The target is an XRE family transcriptional regulator.

Target sequence: MNETYVKNHTNTFEIKGENIEITTPARFDSKTNKIIDDMELDNQAVKMAQEKYRKKYNYVGPKDIKALRQKWNLTQKQLANIIGWSPSTIALYEVGEIPTKSNNRLLKVLIKDPQAMKDFITESEEQEEL

Starting binder sequence: DREEFEGFLEALRRLAERTNDRRVYRLVEEVAAAPGDALFAYRGVLRAQFYIRRRRREERRRRQ

Here is the predicted structure of the unmutated complex.
Amino acid sequence: MNETYVKNHTNTFEIKGENIEITTPARFDSKTNKIIDDMELDNQAVKMAQEKYRKKYNYVGPKDIKALRQKWNLTQKQLANIIGWSPSTIALYEVGEIPTKSNNRLLKVLIKDPQAMKDFITESEEQEEL
Amino acid sequence: DREEFEGFLEALRRLAERTNDRRVYRLVEEVAAAPGDALFAYRGVLRAQFYIRRRRREERRRRQ
Repeated sequence: MNETYVKNHTNTFEIKGENIEITTPARFDSKTNKIIDDMELDNQAVKMAQEKYRKKYNYVGPKDIKALRQKWNLTQKQLANIIGWSPSTIALYEVGEIPTKSNNRLLKVLIKDPQAMKDFITESEEQEEL
Repeated sequence: DREEFEGFLEALRRLAERTNDRRVYRLVEEVAAAPGDALFAYRGVLRAQFYIRRRRREERRRRQ
């Protein structure tokens, strides 16, 4: 009785005020032919829409942030503390949230320039002592 | 890991407060009920973003 099928469907996502169309597999009810929830397919659709936006405007992505943390052997919380952000901000960016313009620029500097990253680490340690 | 779980759960709570979306609050409850499950928490944040960002065809300008 719960028959479903998968086919490509075009969703529109609003990201930073821009409508992004993405065509991905989605699940449909065989009786009504209406789209139904499928957590994995729906999550993939929004992930791809966010990736499309990041590529279009050259934003830092989740892989870049994970690589930065791994290079410096940091948790999300540790990186957030070094930069002066909440840990949830790093977590959001690693899921695929698009950074603000200023946060994107800062992340690019920290990824590209190890000395800048070292300076941030040193500064964060001095502030914790105060 | 456990620290990632806490980060994702807090991210989800922040999305719920920012949007006041009942579906996102429901996701907060579901994720909180499985403490330490970082993968489920990560998927929950994506699901919330799906709810928040998707625009239905007939509502893009009308649903005000």

Every structure and binding outcome below comes from computational prediction, and none has been measured.

## Trial 1: Phe50 to Asn

The starting design is our first reference. Phe50, in its third helix, rests against the target's Phe13, Asp42 and Val46. Would dropping Phe50 to Asn from consideration mean missing a better binder?

Prediction: No, drop it; expected binding declines sharply.

The variant has no reliable docking position. A small polar amide probably cannot cover the largely hydrophobic patch that the ring occupies.

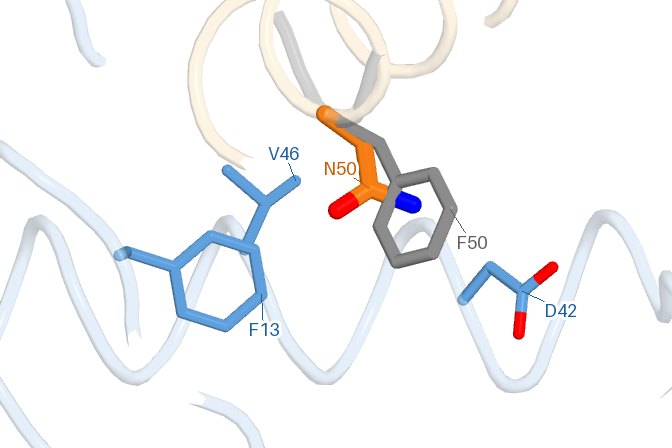
Phe50 to Asn, laid onto the reference pose by target Phe13, Asp42 and Val46, with the old side chain gray, the new one orange and target residues blue. The close-ups each come from a single predicted structure, whose polar contacts are dashed; only those that persist from model to model count as bonds in the text.

## Trial 2: Phe8 to Lys, Leu46 to Gln

Binder Phe8, in the first helix, touches target Ala91 and Val95, while Leu46, in the third, touches target Asn43 and Val95. If built with Phe8 to Lys and Leu46 to Gln, would the binder beat the reference?

Prediction: Probably not; it would fall short.

Lys8 only grazes target Gln76. Gln46 hydrogen bonds to target Asn43, and binder Arg54 gains a bond to target Asn11. Neither new residue covers Val95, a plausible cause, though their effects cannot be separated.

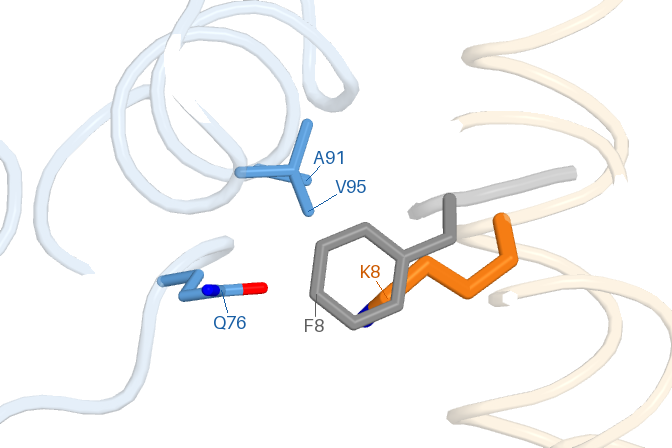
Phe8 to Lys, with target Gln76, Ala91 and Val95.

## Trial 3: Arg18 to Lys

Arg18, in the binder's first helix, forms a salt bridge with target Glu97. I need a binder at least as good as the reference. Does Arg18 to Lys clear that bar?

Prediction: No, it is expected to fall short.

Lys18 keeps the charge but makes no lasting contact with the target. Its shorter reach and single charged tip may make Glu97 harder to engage.

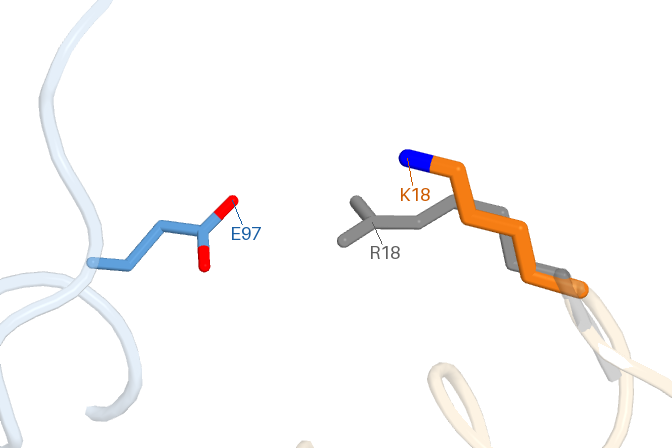
Arg18 to Lys, with target Glu97.

## Trial 4: Arg47 to Glu

From the binder's third helix, Arg47 forms salt bridges with target Asp37 and Asp42, leans on Met39 and Asp42, and makes a backbone hydrogen bond with Asn43. Would Arg47 to Glu bind more weakly than the reference, or more strongly?

Prediction: Much more weakly, most likely.

No dependable bound arrangement emerges. The replacement puts a negative charge beside two target aspartates, so repulsion is the natural suspect.

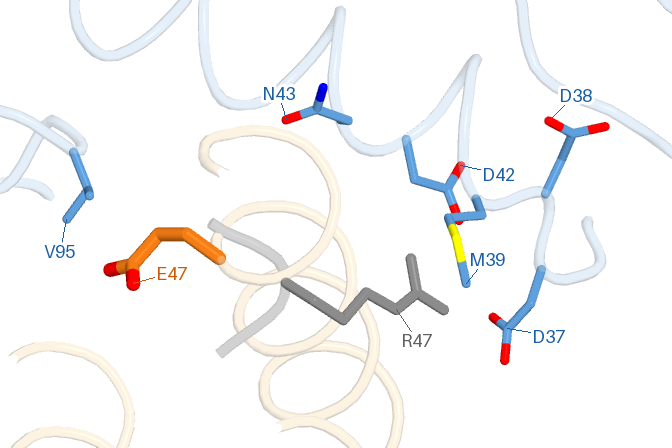
Arg47 to Glu, with target Asp37, Met39, Asp42 and Asn43.

## Trial 5: Arg47 to Met

Arg47 to Met puts an uncharged side chain in place of the same arginine, the partner of target Asp37, Met39, Asp42 and Asn43. Should this variant bind worse than the reference?

Prediction: Yes, it is computed to be worse.

Met47 touches only target Met39, and binder Arg14 adds packing against target Ser88. Giving up the polar bonds with no new ones in return probably explains the decline.

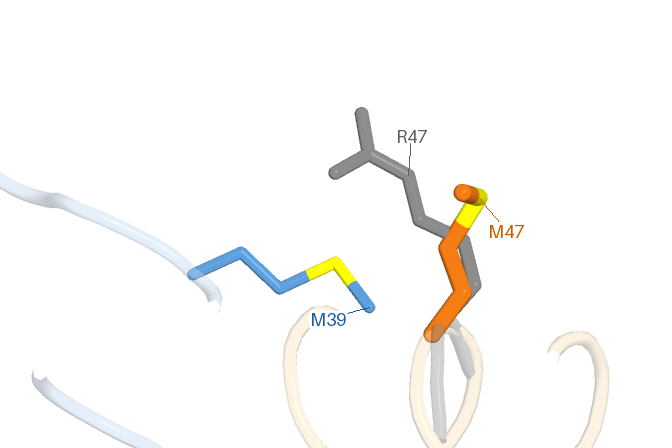
Arg47 to Met beside target Met39, with the old binder laid onto the new pose.

## Trial 6: Glu3 to Leu, Gln49 to His

Glu3, early in the binder's first helix, hydrogen bonds to target Thr75 and lies against Lys77. Gln49, in the third helix, hydrogen bonds to target Gln50 and Glu97. Would discarding Glu3 to Leu with Gln49 to His cost us a better binder?

Prediction: No, let it go; modelled binding falls steeply.

The complex has no trustworthy pose. Leucine's side chain cannot hydrogen bond, and histidine may not match glutamine's geometry, but either replacement could be responsible.

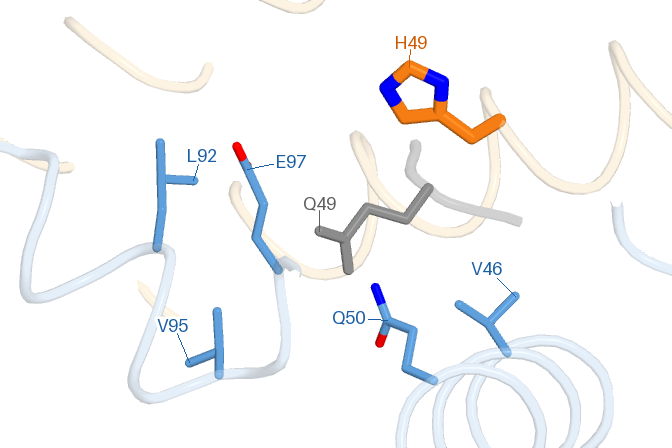
Gln49 to His, with target Val46, Gln50, Leu92, Val95 and Glu97.

## Trial 7: Leu15 to Glu

Leu15, in the binder's first helix, sits against target Leu92. Assuming Leu15 to Glu were built, would it outperform the reference?

Prediction: Probably not; it would trail far behind.

The variant finds no convincing placement. Pressing a carboxylate against leucine likely costs it water without supplying a partner for its charge.

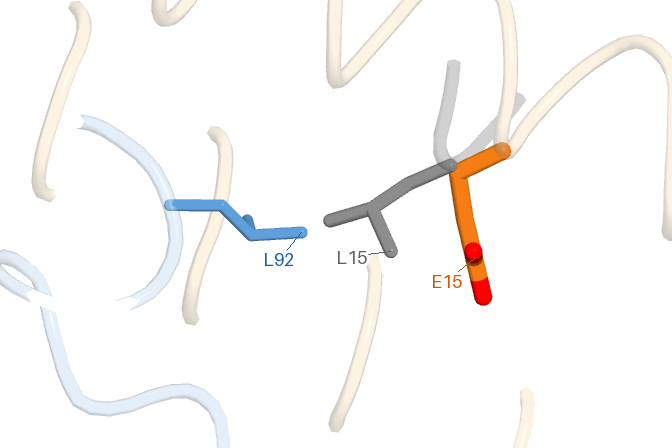
Leu15 to Glu, with target Leu92.

## Trial 8: Ala11 to Met

One helical turn earlier, binder Ala11 fits against target Ser88 and Leu92. Is Ala11 to Met at least as good as the reference?

Prediction: No, it is expected to miss by a wide margin.

How this variant would dock is left unresolved. Methionine is hydrophobic but much longer than alanine, and there is probably too little room between the helices.

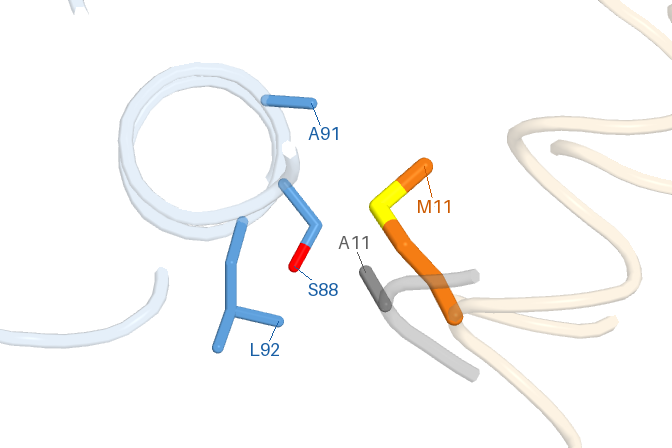
Ala11 to Met, with target Ser88, Ala91 and Leu92.

## Trial 9: Glu3 to Gln, Arg43 to Gly

Binder Glu3 meets target Thr75 and Lys77, and Arg43, in the third helix, makes a backbone hydrogen bond with target Asn43. Would Glu3 to Gln with Arg43 to Gly weaken binding or strengthen it?

Prediction: Most likely weaken it, and greatly.

No reliable complex is modelled. Glutamine removes a negative charge near Lys77, while glycine tends to loosen helices; the trial cannot tell these possibilities apart.

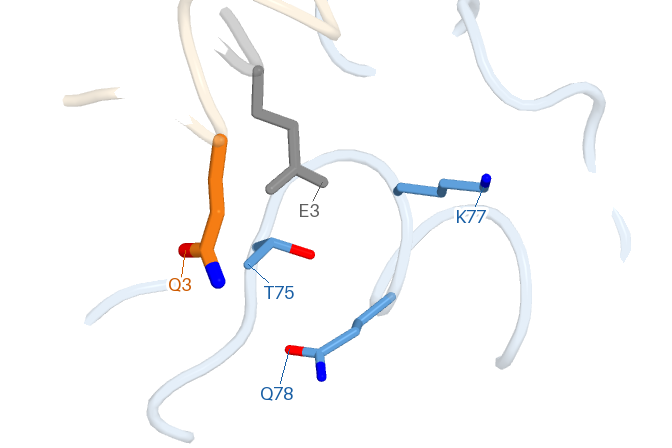
Glu3 to Gln, with target Thr75, Lys77 and Gln78.

## Trial 10: Phe50 to Arg

Binder Phe50 covers target Phe13, Asp42 and Val46. In deciding what to keep, should we expect Phe50 to Arg to bind worse than the reference?

Prediction: Yes, far worse.

The binder again lacks a settled position. Although arginine could in principle pair with Asp42, both this result and the asparagine one suggest that the patch needs a hydrophobic surface.

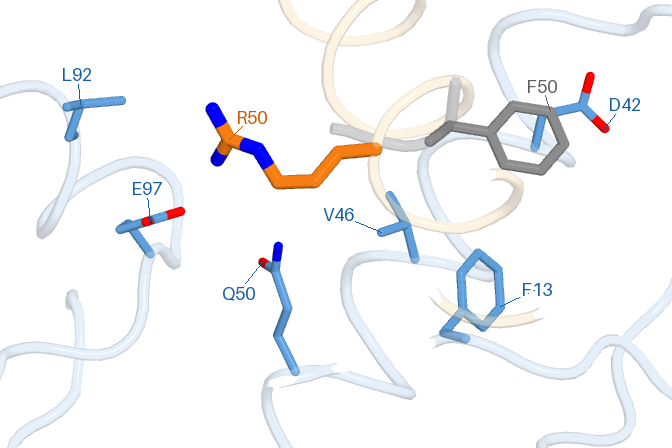
Phe50 to Arg, laid onto the reference pose near target Phe13, Asp42 and Val46.

## Trial 11: Arg47 to Ser, Arg57 to Leu

Binder Arg47 holds the salt bridges to target Asp37 and Asp42, while Arg57, in the fourth helix, has no consistent target partner. Would dropping Arg47 to Ser with Arg57 to Leu mean missing a better binder?

Prediction: Yes, keep it; it should bind better, and it becomes the reference.

Ser47 retains the backbone bond with target Asn43 and adds another hydrogen bond to it. Leu57 settles against target Thr12. Elsewhere, binder Tyr51 bonds to target Asp37, Arg43 reaches target Met39 and Arg53 reaches target Ile15, although Arg18 loses its salt bridge to target Glu97.

The salt bridges at position 47 are thus dispensable in this combination. A small polar residue may let its neighbors move in, but neither replacement can be credited alone.

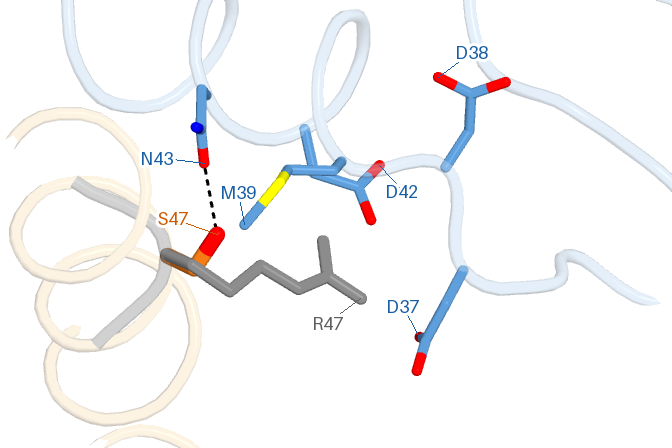
Arg47 to Ser, with target Asp37, Met39, Asp42 and Asn43.

## Trial 12: Arg54 to Phe

Arg54, in the loop after the binder's third helix, lies against target Asn11 and Phe13. If built, would Arg54 to Phe beat the new reference?

Prediction: Probably not; it would fall far short.

Phe54 makes no stable target contact. Binder Leu57 picks up target Phe13, but Arg53 loses target Ile15. The rigid ring may suit this strand less well than a flexible, polar arginine.

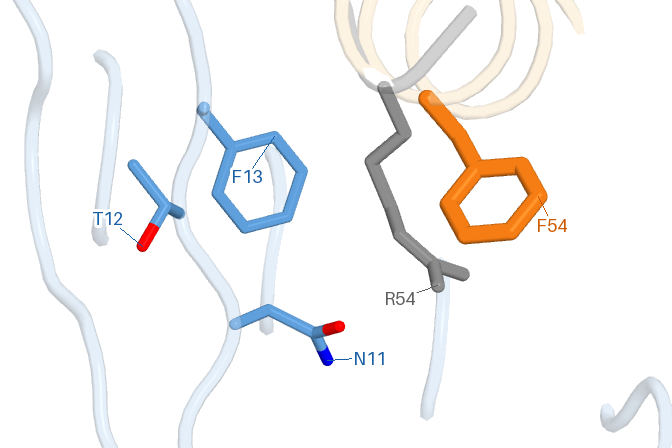
Arg54 to Phe, with target Asn11, Thr12 and Phe13.

## Trial 13: Phe8 to Tyr

Binder Phe8 still rests on target Ala91 and Val95. Does Phe8 to Tyr meet the standard set by the reference?

Prediction: Yes, it is expected to surpass it, and is carried forward as the reference.

Tyr8 keeps both contacts and hydrogen bonds to target Gln76, though binder Arg43 slips off target Met39. The likely benefit is a hydroxyl that finds a partner while the ring goes on covering the hydrophobic surface.

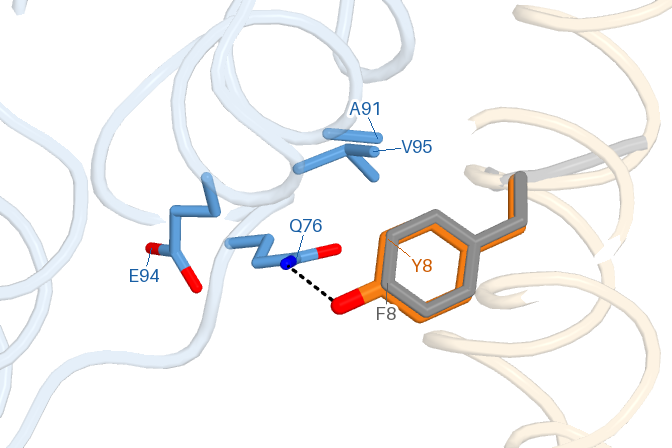
Phe8 to Tyr, with target Gln76, Ala91, Glu94 and Val95.

## Trial 14: Arg54 to Phe with Tyr8 in place

In this reference, binder Arg54 touches target Phe13. Would Arg54 to Phe now give weaker or stronger binding?

Prediction: Far weaker, most likely.

The ring does reach target Asn11 and Phe13, but binder Arg53 loses its packing on target Phe13 and Ile15, and Arg55 stops leaning on target Glu14. Phenylalanine seems to be accommodated at its neighbors' expense.

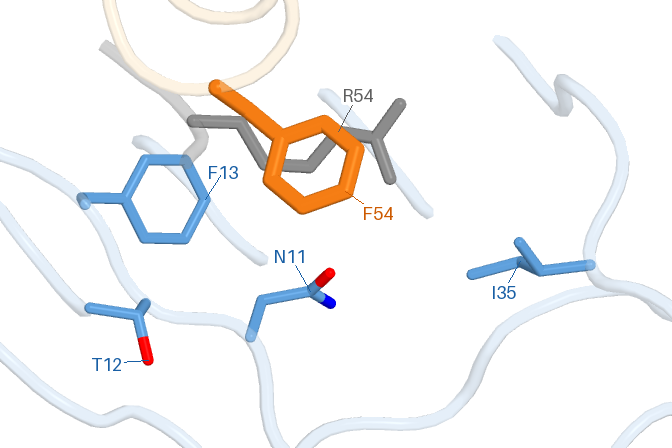
Arg54 to Phe, with target Asn11, Thr12, Phe13 and Ile35.

## Trial 15: Gly7 to Asn

Gly7, in the binder's first helix, only brushes target Ser88 and Ala91. Should Gly7 to Asn bind worse than the reference?

Prediction: No, it should bind better, making it the reference.

Asn7 hydrogen bonds to target Gln76 and rests on Pro87. Binder Glu3 gains a bond to the backbone of target Lys77, and Glu4 meets Gln76, while Leu46 loses contact with target Lys47. The amide appears to fill a gap and extend the polar network; replacing glycine may also steady the helix.

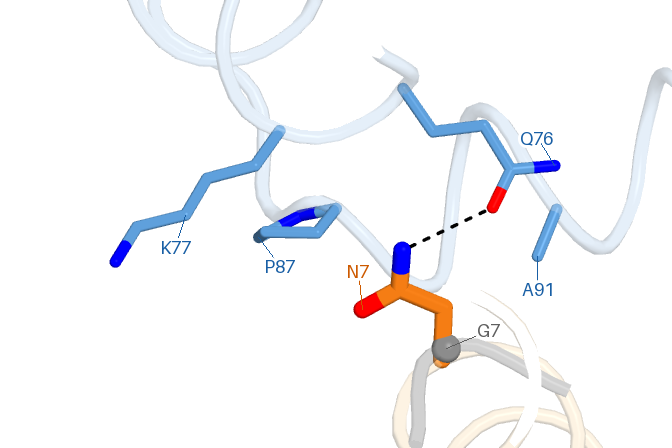
Gly7 to Asn, with target Gln76, Lys77, Pro87 and Ala91.

## Trial 16: Glu59 to Val

Glu59, in the binder's fourth helix, makes no persistent target contact. Would leaving out Glu59 to Val mean missing a better binder?

Prediction: No, it should bind about the same, so the reference stands.

Val59 also stays clear of the target, which probably explains why the change in charge and shape matters so little.

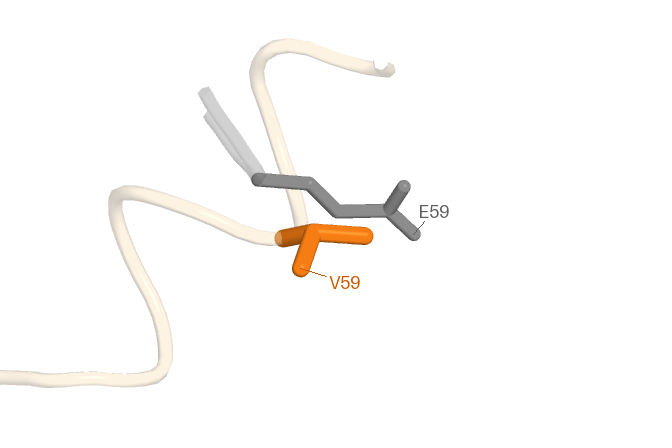
Glu59 to Val, with no target residue close enough to draw.

## Trial 17: Arg54 to Phe with Asn7 in place

Binder Arg54 now touches both Asn11 and Phe13 of the target. Built on this background, would Arg54 to Phe beat the reference?

Prediction: Probably not; it would fall short.

Phe54 keeps both contacts, and binder Leu46 regains target Lys47. However, Tyr8 loses its bond to target Gln76, and Arg18 loses the salt bridge to target Glu97 that the reference has recovered. Local contacts do not explain these distant losses.

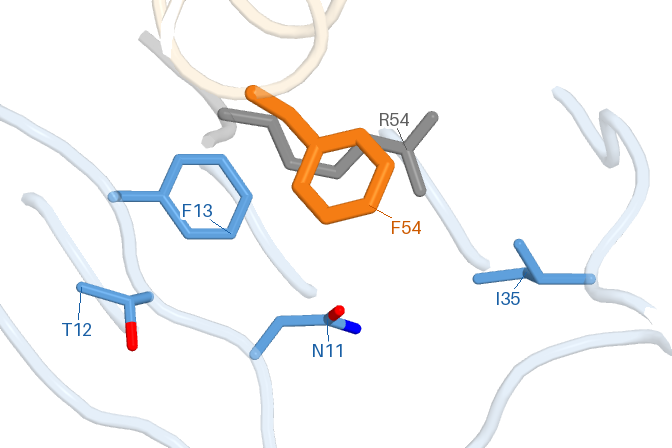
Arg54 to Phe, with target Asn11, Thr12, Phe13 and Ile35.

## Trial 18: Leu15 to Ile

Binder Leu15 remains against target Leu92. I want to give up nothing relative to the reference. Does Leu15 to Ile qualify?

Prediction: Yes, it is expected to roughly match it, though the reference keeps leucine.

Ile15 touches the same Leu92. Set beside the glutamate result, this suggests that hydrophobic character matters more here than exact branching.

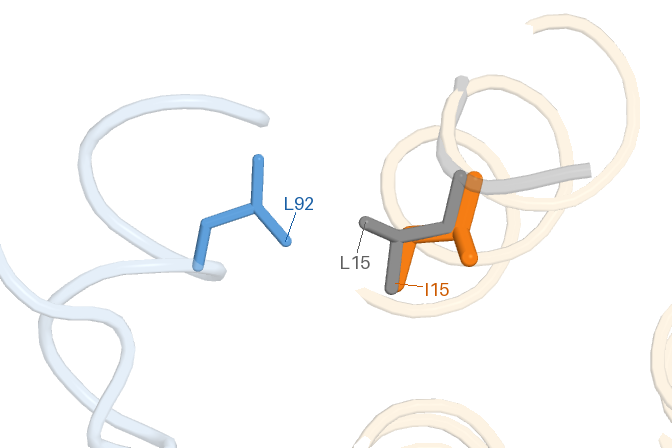
Leu15 to Ile, with target Leu92.

## Trial 19: Phe50 to Gln, Arg54 to Phe

Binder Phe50 spans target Phe13, Asp42 and Val46, and Arg54 meets target Asn11 and Phe13. Would Phe50 to Gln with Arg54 to Phe bind more weakly than the reference, or more strongly?

Prediction: Much more weakly, most likely.

Gln50 keeps only Val46, and Phe54 has no steady partner. Binder Ser47 and Arg53 lose backbone bonds with target Asn43 and Glu14, and Phe40 leaves target Met39. Phe54 is unfavorable even alone, so glutamine's share is unclear, but the new ring does not take over from the old one.

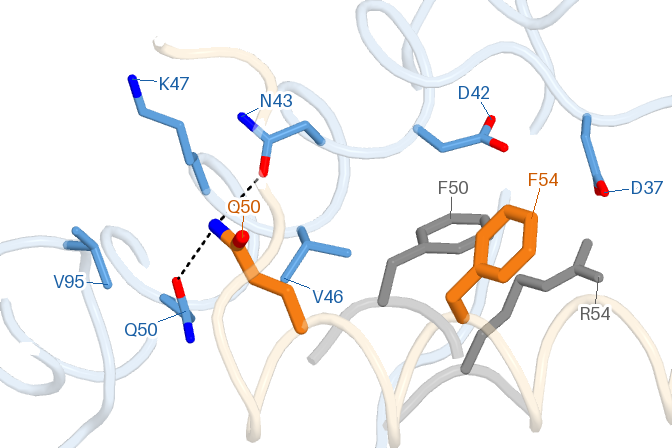
Phe50 to Gln and Arg54 to Phe, with target Asp37, Asp42, Asn43 and Val46 among the residues drawn.

## What this target wants

The best design is the reference from trial 15, carrying Gly7 to Asn, Phe8 to Tyr, Arg47 to Ser and Arg57 to Leu. It is predicted to bind far better than the start, with a confidently modelled interface.

Final binder sequence: DREEFENYLEALRRLAERTNDRRVYRLVEEVAAAPGDALFAYRGVLSAQFYIRRRRLEERRRRQ

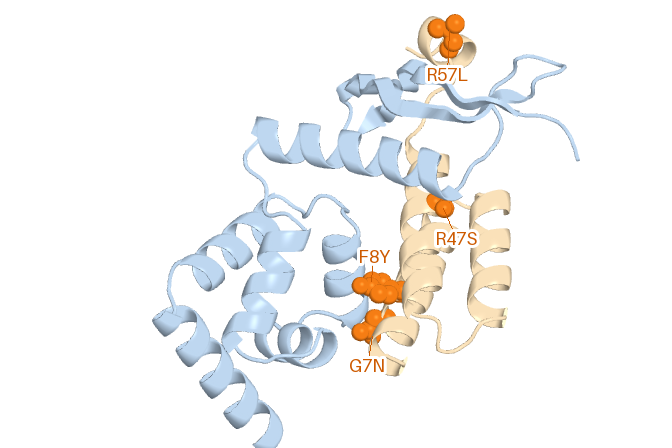
The final complex, with the target pale blue, the binder pale orange and side chains that differ from the start as orange spheres.

Along the binder's first helix, the predictions favor hydrophobic contact edged with hydrogen bonds. Tyr8 covers target Ala91 and Val95 and joins Asn7 in bonding to Gln76. Facing target Leu92, they favor small alanine at position 11 and leucine or isoleucine at 15. Arginine is preferred to lysine at 18, opposite target Glu97.

In the third helix, they favor Phe50 over every polar alternative tried against target Phe13 and Val46. Ser47 does well beside target Asn43, though it was tested only with Leu57, whose Thr12 contact does not persist in the final model. Glu3, Arg43, Leu46 and Gln49 seem worth retaining, on evidence from paired replacements only. In the following loop, Arg54 is preferred, between the backbone bonds that Arg53 and Arg55 make with the target's strand.

The predictions argue against bulk at binder position 11, negative charge at 15 or 47, methionine at 47 and phenylalanine at 54. They favor adding polar contacts where a partner is within reach, while keeping the target's hydrophobic patches covered.